The target is a polyketide cyclase / dehydrase and lipid transport protein from Pseudonocardiales, possibly just one domain of it.

Target sequence: MPQVDLVSATFVVADPPRVAAAVHDEAFWRELWPGLALTVYQDRGVQGIRWNCSGALVGSCEVWLQQYGDGVIVHCYLRADLPPGQAAAAAGRTVRREVHRRQIQVNKVGFAFKDRLADRSSAGDDLPSSQA

Starting binder sequence: DLVFEFEDDNVVFYRLAPLKKKGSRTTFLFFKGHKMDDEIRFYLLLADFRKNGFINANVIFPSDDLEEVKSFAEKAYEEYLKKQ

Structure prediction before any mutation:
């Protein structure tokens, strides 16, 4: 079983294609999975993305997009171990701390993502507030 | 008491028990199964709801053993009950 095994799910009120486009942005990947070098091993399009990861953790991660009601439930999975050198020296406390930090980051990114995609008031950027 | 509901499908959300209510937010104990690369994992989650429905959920206990998850869920629910 992986040392880091976490799941976060966040509901986003937005069109599924728009959510899919946003999760395919590499800037989003770097926010979601900081310190990880990512290689896509399966691009599932509107259903999400699966990566192999290395760097601060070694393993795999996934974003799974579940269409639900008027939006999308964005599921984030991370299944990884500390690198071999660090894993040999690490105590269970170090692993628990890493899981906690990753959980906080995924939630922070998820809520920011939710807010960004739900902001419909900024449609038509650069338009004047009046048509005159 | 904890109420356990399981579906035959491999990837499901089940609401198990309400744990607390704070303002407009209610936190529930949820169960989720997930299959990836022919491996099935079971996850116990804390899920937050508001009046407009589901907001967010996070794992508190992952396992590949369903009975282990059930046992942890019962223990977690008992610990919350002690706070009354």
């Amino acid at each position: 079983m992986p040392q880091v095994d976490l799941v976060s799910a966040t509901f986003v009120v937005a069109d599924p294609p728009r959510v899919a486009a946003a999760v395919h942005d590499e800037a989003f990947w770097r926010e979601l999975w900081p310190g990880l070098a990512l290689t896509v091993y399966q691009d599932r399009g509107v259903q999400g993305i699966r990566w192999n990861c290395s760097g601060a953790l070694v393993g795999s991660c996934e974003v799974w997009l579940q269409q639900y009601g008027d939006g999308v439930i964005v599921h984030c999975y991370l299944r990884a171990d500390l690198p071999p050198g660090q894993a040999a020296a690490a105590a269970g406390r170090t692993v628990r701390r890493e899981v906690h930090r990753r959980q906080i980051q995924v939630n922070k990114v998820g809520f920011a993502f939710k807010d960004r995609l739900a902001d419909r008031s900024s449609a038509g950027d650069d338009l004047p507030s009046s048509q005159a | 008491d904890l109420v356990f509901e399981f579906e035959d499908d491999n990837v499901v959300f089940y609401r198990l028990a309400p744990l607390k209510k704070k303002g407009s937010r209610t936190t529930f104990l949820f169960f989720k199964g997930h299959k990836m690369d022919d491996e099935i994992r079971f996850y116990l989650l804390l899920a937050d709801f508001r009046k407009n429905g589901f907001i967010n959920a996070n794992v508190i206990f992952p396992s590949d053993d369903l009975e282990e998850v059930k046992s942890f869920a019962e223990k977690a629910y008992e610990e919350y009950l002690k706070k009354q």

Every structure and binding outcome described here is a computed prediction, and nothing has been measured.

The first round changes the binder from R to Y at position 41 and D to G at position 64. R41 forms a salt bridge with target D5 and rests against target M1, which D64 only grazes. The predicted effect on affinity is strongly detrimental. The variant has no reliable docked arrangement, so its contacts cannot be read. Losing the salt bridge may matter, as may a more flexible glycine loop, but the substitutions cannot be separated. The starting design remains the parent sequence.

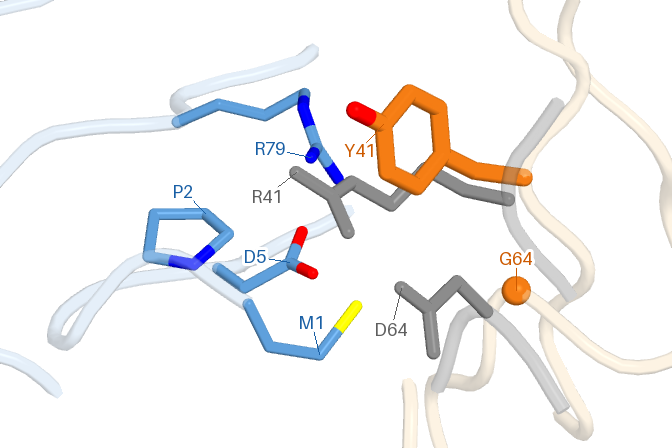
R to Y at position 41 and D to G at position 64 near target M1, D5 and R79, with old side chains gray, new ones orange and target residues blue. These views use one predicted model apiece and draw its polar contacts as dashes; the description keeps to bonds found in a majority of the models.

The second round makes V to S at position 59 and L to M at position 81. Binder V59 pairs its backbone with target V7 and packs against target L6 and V7, while L81 lies in a helix with no lasting target contact. As a result of the pair, affinity is predicted to rise. S59 keeps the pairing and adds hydrogen bonds to the backbone of target V7 and to target Q103, whereas M81 stays out of contact. A small hydroxyl that reaches polar partners beside the paired strands is the likelier cause, though it is not tested alone. Both substitutions enter the parent sequence.

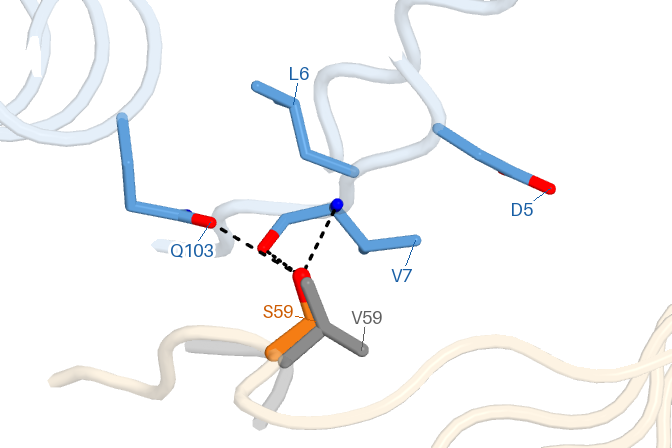
V to S at position 59, with target D5, L6, V7 and Q103.

Next comes F to Y at position 54, where the binder's ring lies against target A9, F11 and I73. This variant is modelled as binding far more loosely. Y54 still meets target F11 and I73 and hydrogen bonds to the backbone of target A9, but binder N56 and S59 lose their hydrogen bonds to target N107 and Q103. The hydroxyl may fit this nonpolar patch poorly and shift the binder's strand. F54 stays.

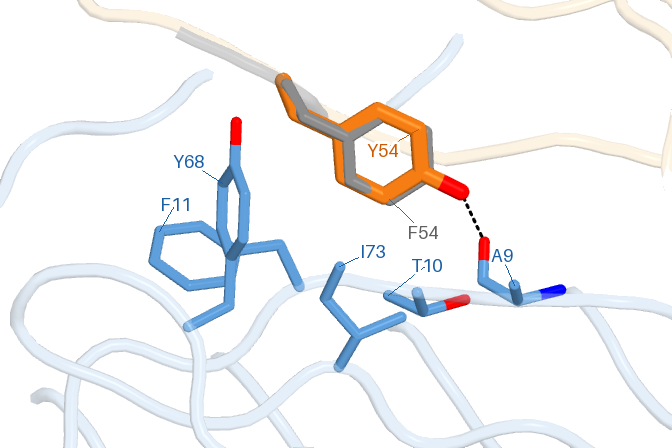
F to Y at position 54, with target A9, F11, Y68 and I73.

Round four combines E to S at position 7, K to L at position 32 and D to E at position 64. Binder K32 hydrogen bonds to target H75 and Y77 and leans on Y77. Binder E7 brushes target W64 and Q66, and D64 brushes target M1. Should these be adopted, the target is expected to be held about equally tightly. L32 packs against target V7 and Y77, E64 packs against target M1, and S7 has no regular partner. Nonpolar contact may make up for the lost hydrogen bonds. The parent sequence is unchanged.

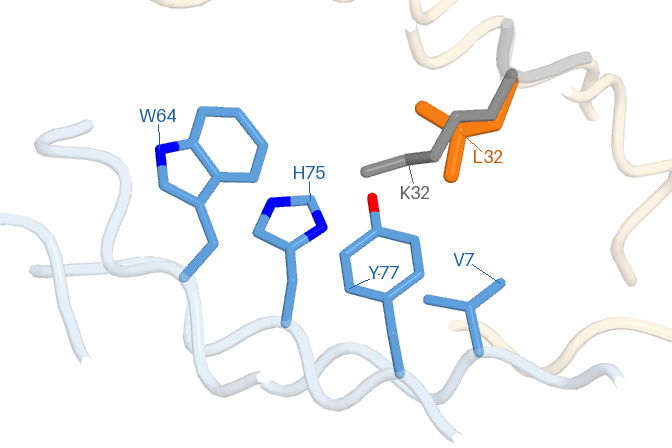
K to L at position 32, with target V7, W64, H75 and Y77.

Round five tries E to D at position 7 and A to K at position 57. Binder E7 only skims target W64 and Q66, while A57 pairs its backbone with target A9. The computed effect on affinity is severely detrimental, and no dependable pose emerges. A long, charged side chain within the paired strand is the more plausible culprit, although the round does not isolate it. Neither substitution is kept.

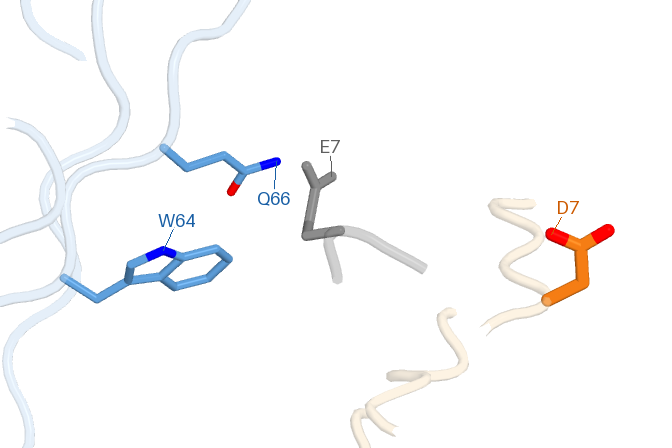
E to D at position 7 near target W64 and Q66, with the variant laid onto the earlier design's pose.

Round six makes L to M at position 45 and N to Q at position 56. Binder L45 just reaches target V7. N56 hydrogen bonds to target N107 and the backbone of target A9, and packs against target F111. With these substitutions, predicted affinity falls. M45 settles against target V7, and Q56 bonds instead to target T10 and the backbone of N107, while binder N58 loses its bonds to target S8 and Q103. The longer amide may upset the polar network, though M45 could contribute. Both are dropped.

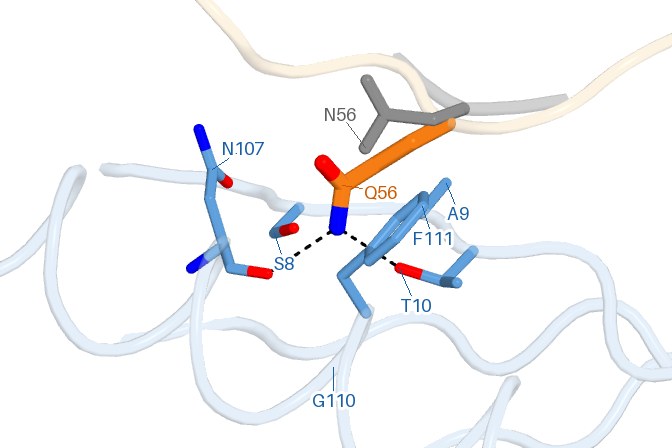
N to Q at position 56, with target A9, T10, N107 and F111.

Round seven brings R to F at position 41, A to M at position 57 and S to V at position 63. Binder R41 touches target M1 and forms a salt bridge with target D5, close to the like charge of target R79. A57 pairs with target A9, and S63 grazes target M1. The variant is predicted to bind more loosely. F41 moves onto target Y77 and R79, M57 keeps the pairing and packs against target A9, and V63 has no lasting contact. The lost salt bridge or extra bulk at position 57 could be responsible. The parent sequence stands.

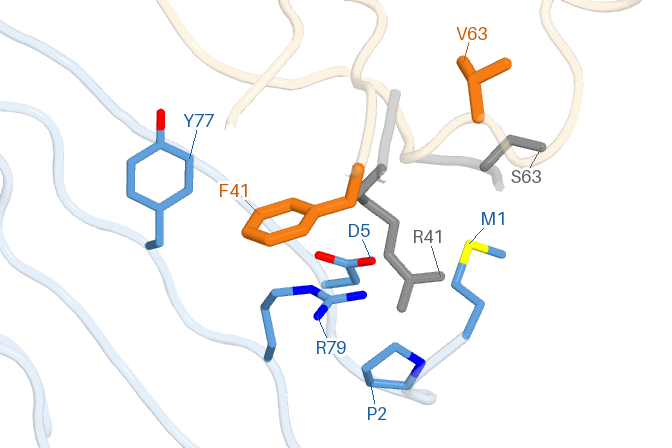
R to F at position 41 and S to V at position 63, with target M1, D5, Y77 and R79.

Round eight makes only E to K at position 7, in the binder loop that skims target W64 and Q66. Should it be adopted, the modelled hold on the target would be about the same. K7 finds no steady partner, so charge probably matters little this far out. E7 is retained.

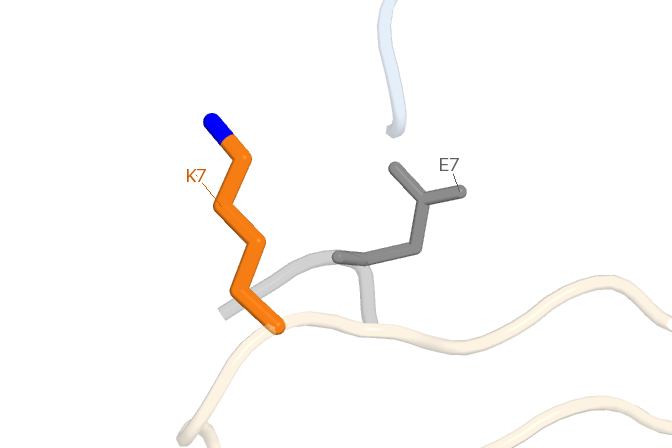
E to K at position 7, with the old binder laid onto the new pose and no target residue close enough to draw.

Round nine tests E to S at position 7 alone, replacing the same glancing contact with target W64 and Q66. No appreciable effect on affinity is expected. Binder S7 makes no lasting contact, which again suggests a peripheral position, and the parent sequence stays as it is.

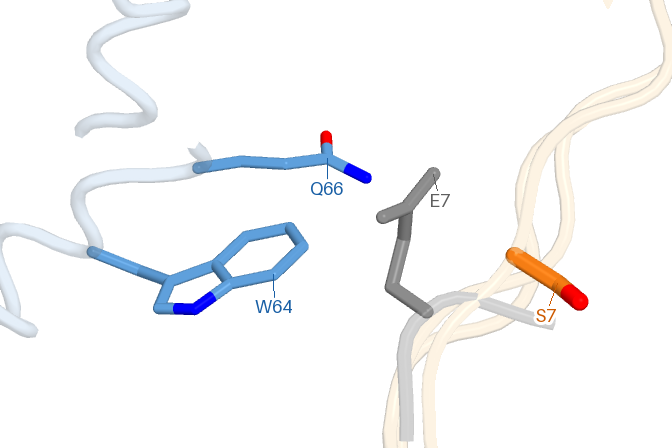
E to S at position 7, with target W64 and Q66.

Round ten combines D to E at position 9, N to E at position 10 and K to H at position 32. Binder D9 and N10 have no steady target contact, while K32 hydrogen bonds to target H75 and Y77 and packs against Y77. As a result of the three, computed affinity increases. H32 keeps only the bond to target Y77, the glutamates have no steady partners in this model, and binder F13 gains contact with target W64. The contacts do not clearly explain the gain, though a more negative binder may suit the nearby target arginines. All three are carried forward.

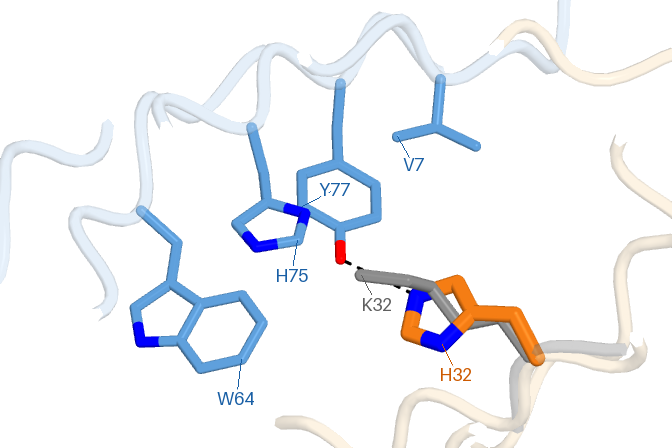
K to H at position 32, with target V7, W64, H75 and Y77.

Round eleven makes I to F at position 55 and A to L at position 57. These binder residues pair their backbones with target F11 and A9 respectively, and I55 also packs against target F111. The variant is predicted to bind much more loosely, and it cannot be placed on the target with confidence. Either larger side chain might obstruct strand pairing. The parent sequence keeps I55 and A57.

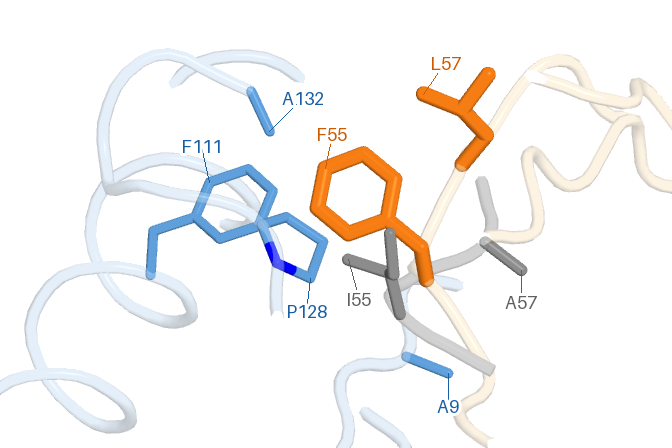
I to F at position 55 and A to L at position 57, with target A9 and F111.

Round twelve introduces M to K at position 36, F to W at position 54 and S to A at position 63. Binder M36 lies against target R50, F54 against target F11 and I73, and S63 lightly against target M1. Should these be adopted, the target is expected to be held far more weakly. K36 hydrogen bonds to target Y41 and S60 but sits near the positive target R79. W54 keeps the ring's contacts and reaches target A9 and, through its backbone, K114, while A63 has no steady contact. Binder F13 pulls away from target W64 and H75. Charge repulsion or an oversized ring may be shifting the sheet, and none of the three is kept.

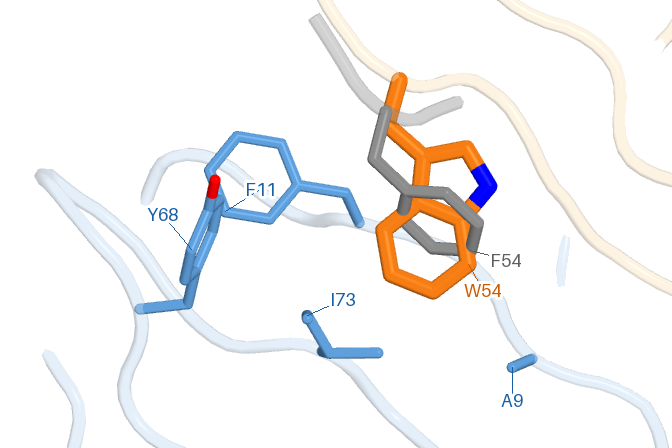
F to W at position 54, with target A9, F11, Y68 and I73.

Round thirteen repeats F to Y at position 54 on the current parent sequence, where F54 packs against target F11 and I73. The predicted effect on affinity is strongly detrimental. Y54 preserves those contacts, but binder N56 again loses its hydrogen bond to target N107. The same result in two backgrounds suggests that this patch has little tolerance for additions to the phenyl ring. F54 remains.

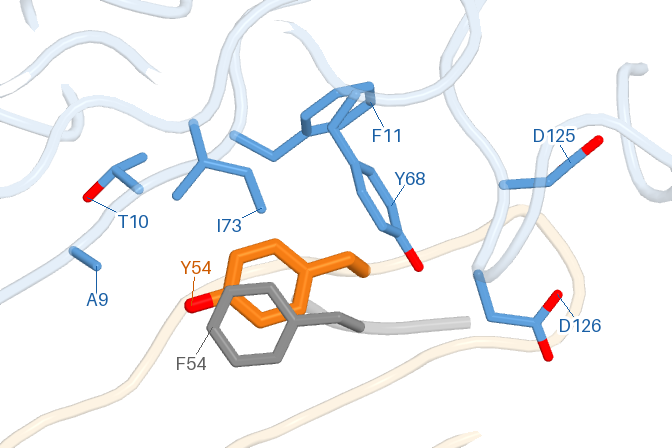
F to Y at position 54, with target A9, F11, Y68 and I73.

Round fourteen makes H to R at position 34. Binder H34 hydrogen bonds to target E62 and Y77 and rests on Y77. As a result of this substitution, modelled affinity is gained. R34 stays against target Y77 and forms a salt bridge with target E62, which apparently outweighs the like charges of target R44 and R50 nearby. In this model, binder E9 also forms salt bridges with those arginines and may soften the repulsion. R34 joins the parent sequence.

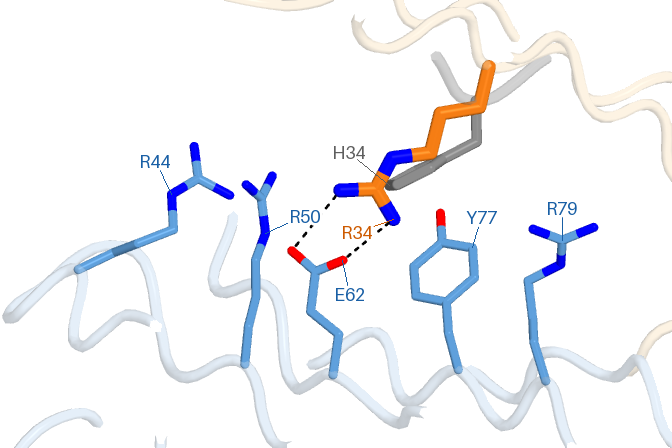
H to R at position 34, with target R44, R50, E62 and Y77.

Round fifteen combines V to M at position 11, R to E at position 34 and N to K at position 58. Binder V11 packs against target W64, R34 engages target E62 and Y77, and N58 hydrogen bonds to target S8, Q103 and N107. The variant is computed to bind far more loosely. M11 still meets target W64, but E34 turns to a salt bridge with target R79, and K58 only brushes its former partners. Binder E9 and E39 also lose salt bridges to target R50 and R79 respectively. Disruption of both polar clusters is a likely reason, though the blame cannot be divided. The parent sequence is unchanged.

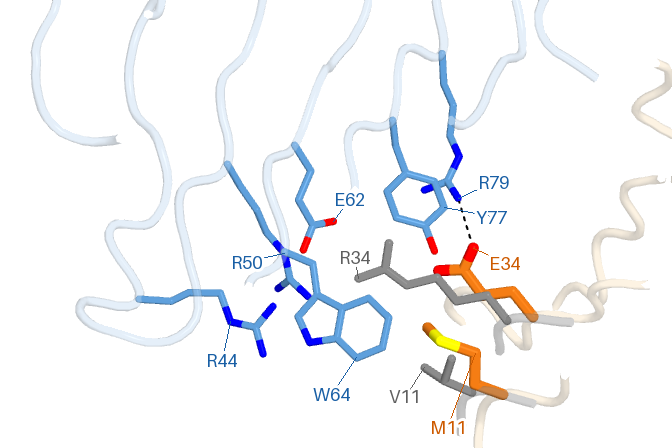
R to E at position 34 and V to M at position 11, with target E62, W64, Y77 and R79.

Round sixteen makes N to S at position 58, where the binder's amide bonds to target S8, Q103 and N107. Should it be adopted, the target is predicted to be held about equally tightly. S58 keeps the hydrogen bond to target N107 and still touches Q103, so a small, neutral polar residue seems sufficient even with a thinner network. N58 is retained.

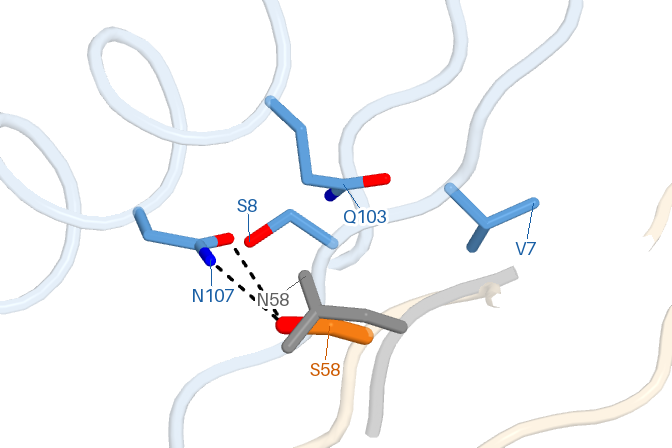
N to S at position 58, with target S8, Q103 and N107.

Round seventeen tries G to R at position 53, a binder loop residue with no steady target contact. Essentially no effect on affinity is expected. R53 lies against target F11 and forms a salt bridge with target D70. Such contacts at the rim may only repay the cost of ordering a long side chain. G53 stays.

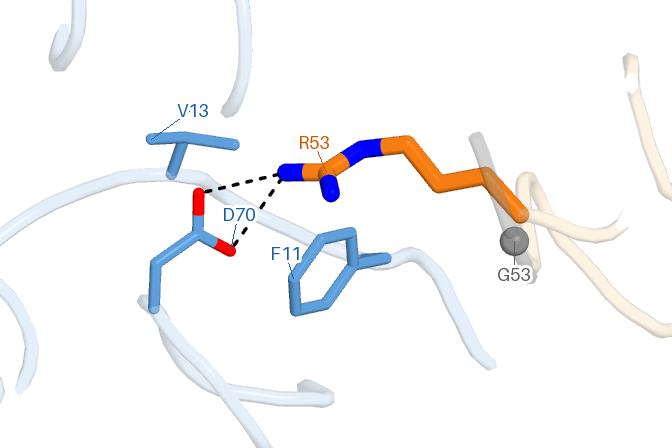
G to R at position 53, with target F11, V13 and D70.

Round eighteen makes E to S at position 9, I to F at position 55 and N to D at position 58. Binder E9 forms salt bridges with target R44 and R50, I55 pairs with target F11 and packs against F111, and N58 bonds to target S8, Q103 and N107. With these substitutions, predicted affinity drops sharply. S9 loses the salt bridges, while F55 keeps the old contacts and adds a backbone bond to target T10. D58 still bonds to target S8 and N107 but not Q103, and binder N56 and S59 lose their bonds to target N107 and Q103. Lost charge pairing and a weakened polar network could both contribute. None is carried forward.

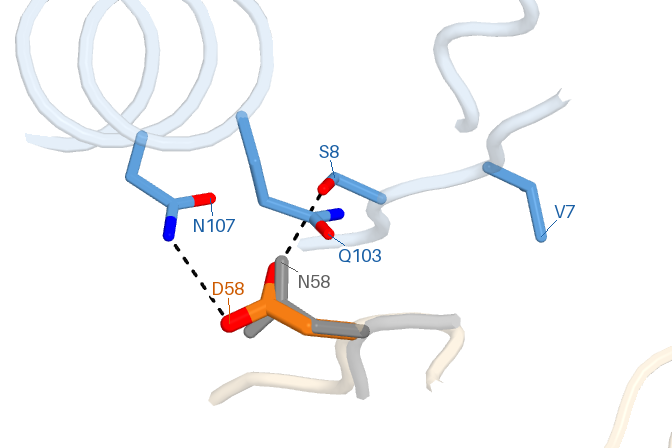
N to D at position 58, with target S8, Q103 and N107.

The best design is therefore the one from round fourteen, which carries E9, E10, H32, R34, S59 and M81. It has a confidently modelled interface and is predicted to bind far better than the starting design.

Final binder sequence: DLVFEFEDEEVVFYRLAPLKKKGSRTTFLFFHGRKMDDEIRFYLLLADFRKNGFINANSIFPSDDLEEVKSFAEKAYEEYMKKQ

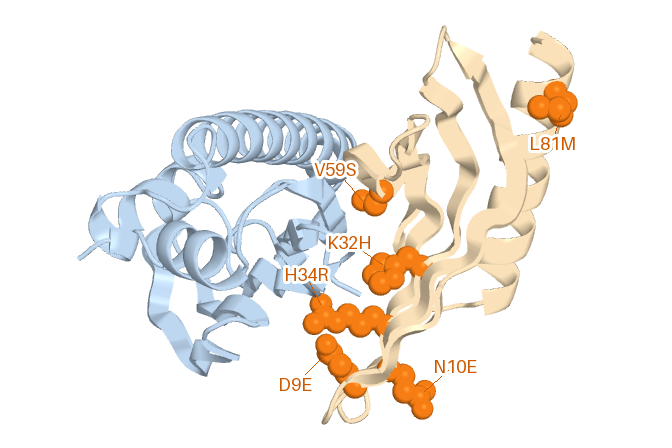
The whole final complex, with the target pale blue, the binder pale orange and side chains that differ from the start as orange spheres.

The predictions favor a binder whose strand pairs through positions 55, 57 and 59 with target F11, A9 and V7. Along that strand they favor phenylalanine at 54 against target F11 and I73, isoleucine at 55 against target F111, and alanine at 57. Compact, neutral polar side chains suit target S8, Q103 and N107: asparagine at 56, asparagine or serine at 58, and serine at 59.

Across the sheet, the favored design covers target W64 and H75 with nonpolar residues at binder positions 6, 11 and 13. It sets binder H32 against target Y77, Y43 against target D5 through V7, and P62 against target M1 and D5. Its charges meet specific partners: arginine at 34 with target E62, glutamate at 9 with target R44 and R50, and glutamate at 39 with target R79. Changes at binder positions 7 and 53 appear to offer little.

The clearest substitution to avoid is tyrosine at 54. The predictions also disfavor tryptophan at 54, phenylalanine at 55, glutamine at 56, larger residues at 57, charges at 58, aromatics at 41, glutamate at 34 and lysine at 36, although each of these is seen only alongside other substitutions.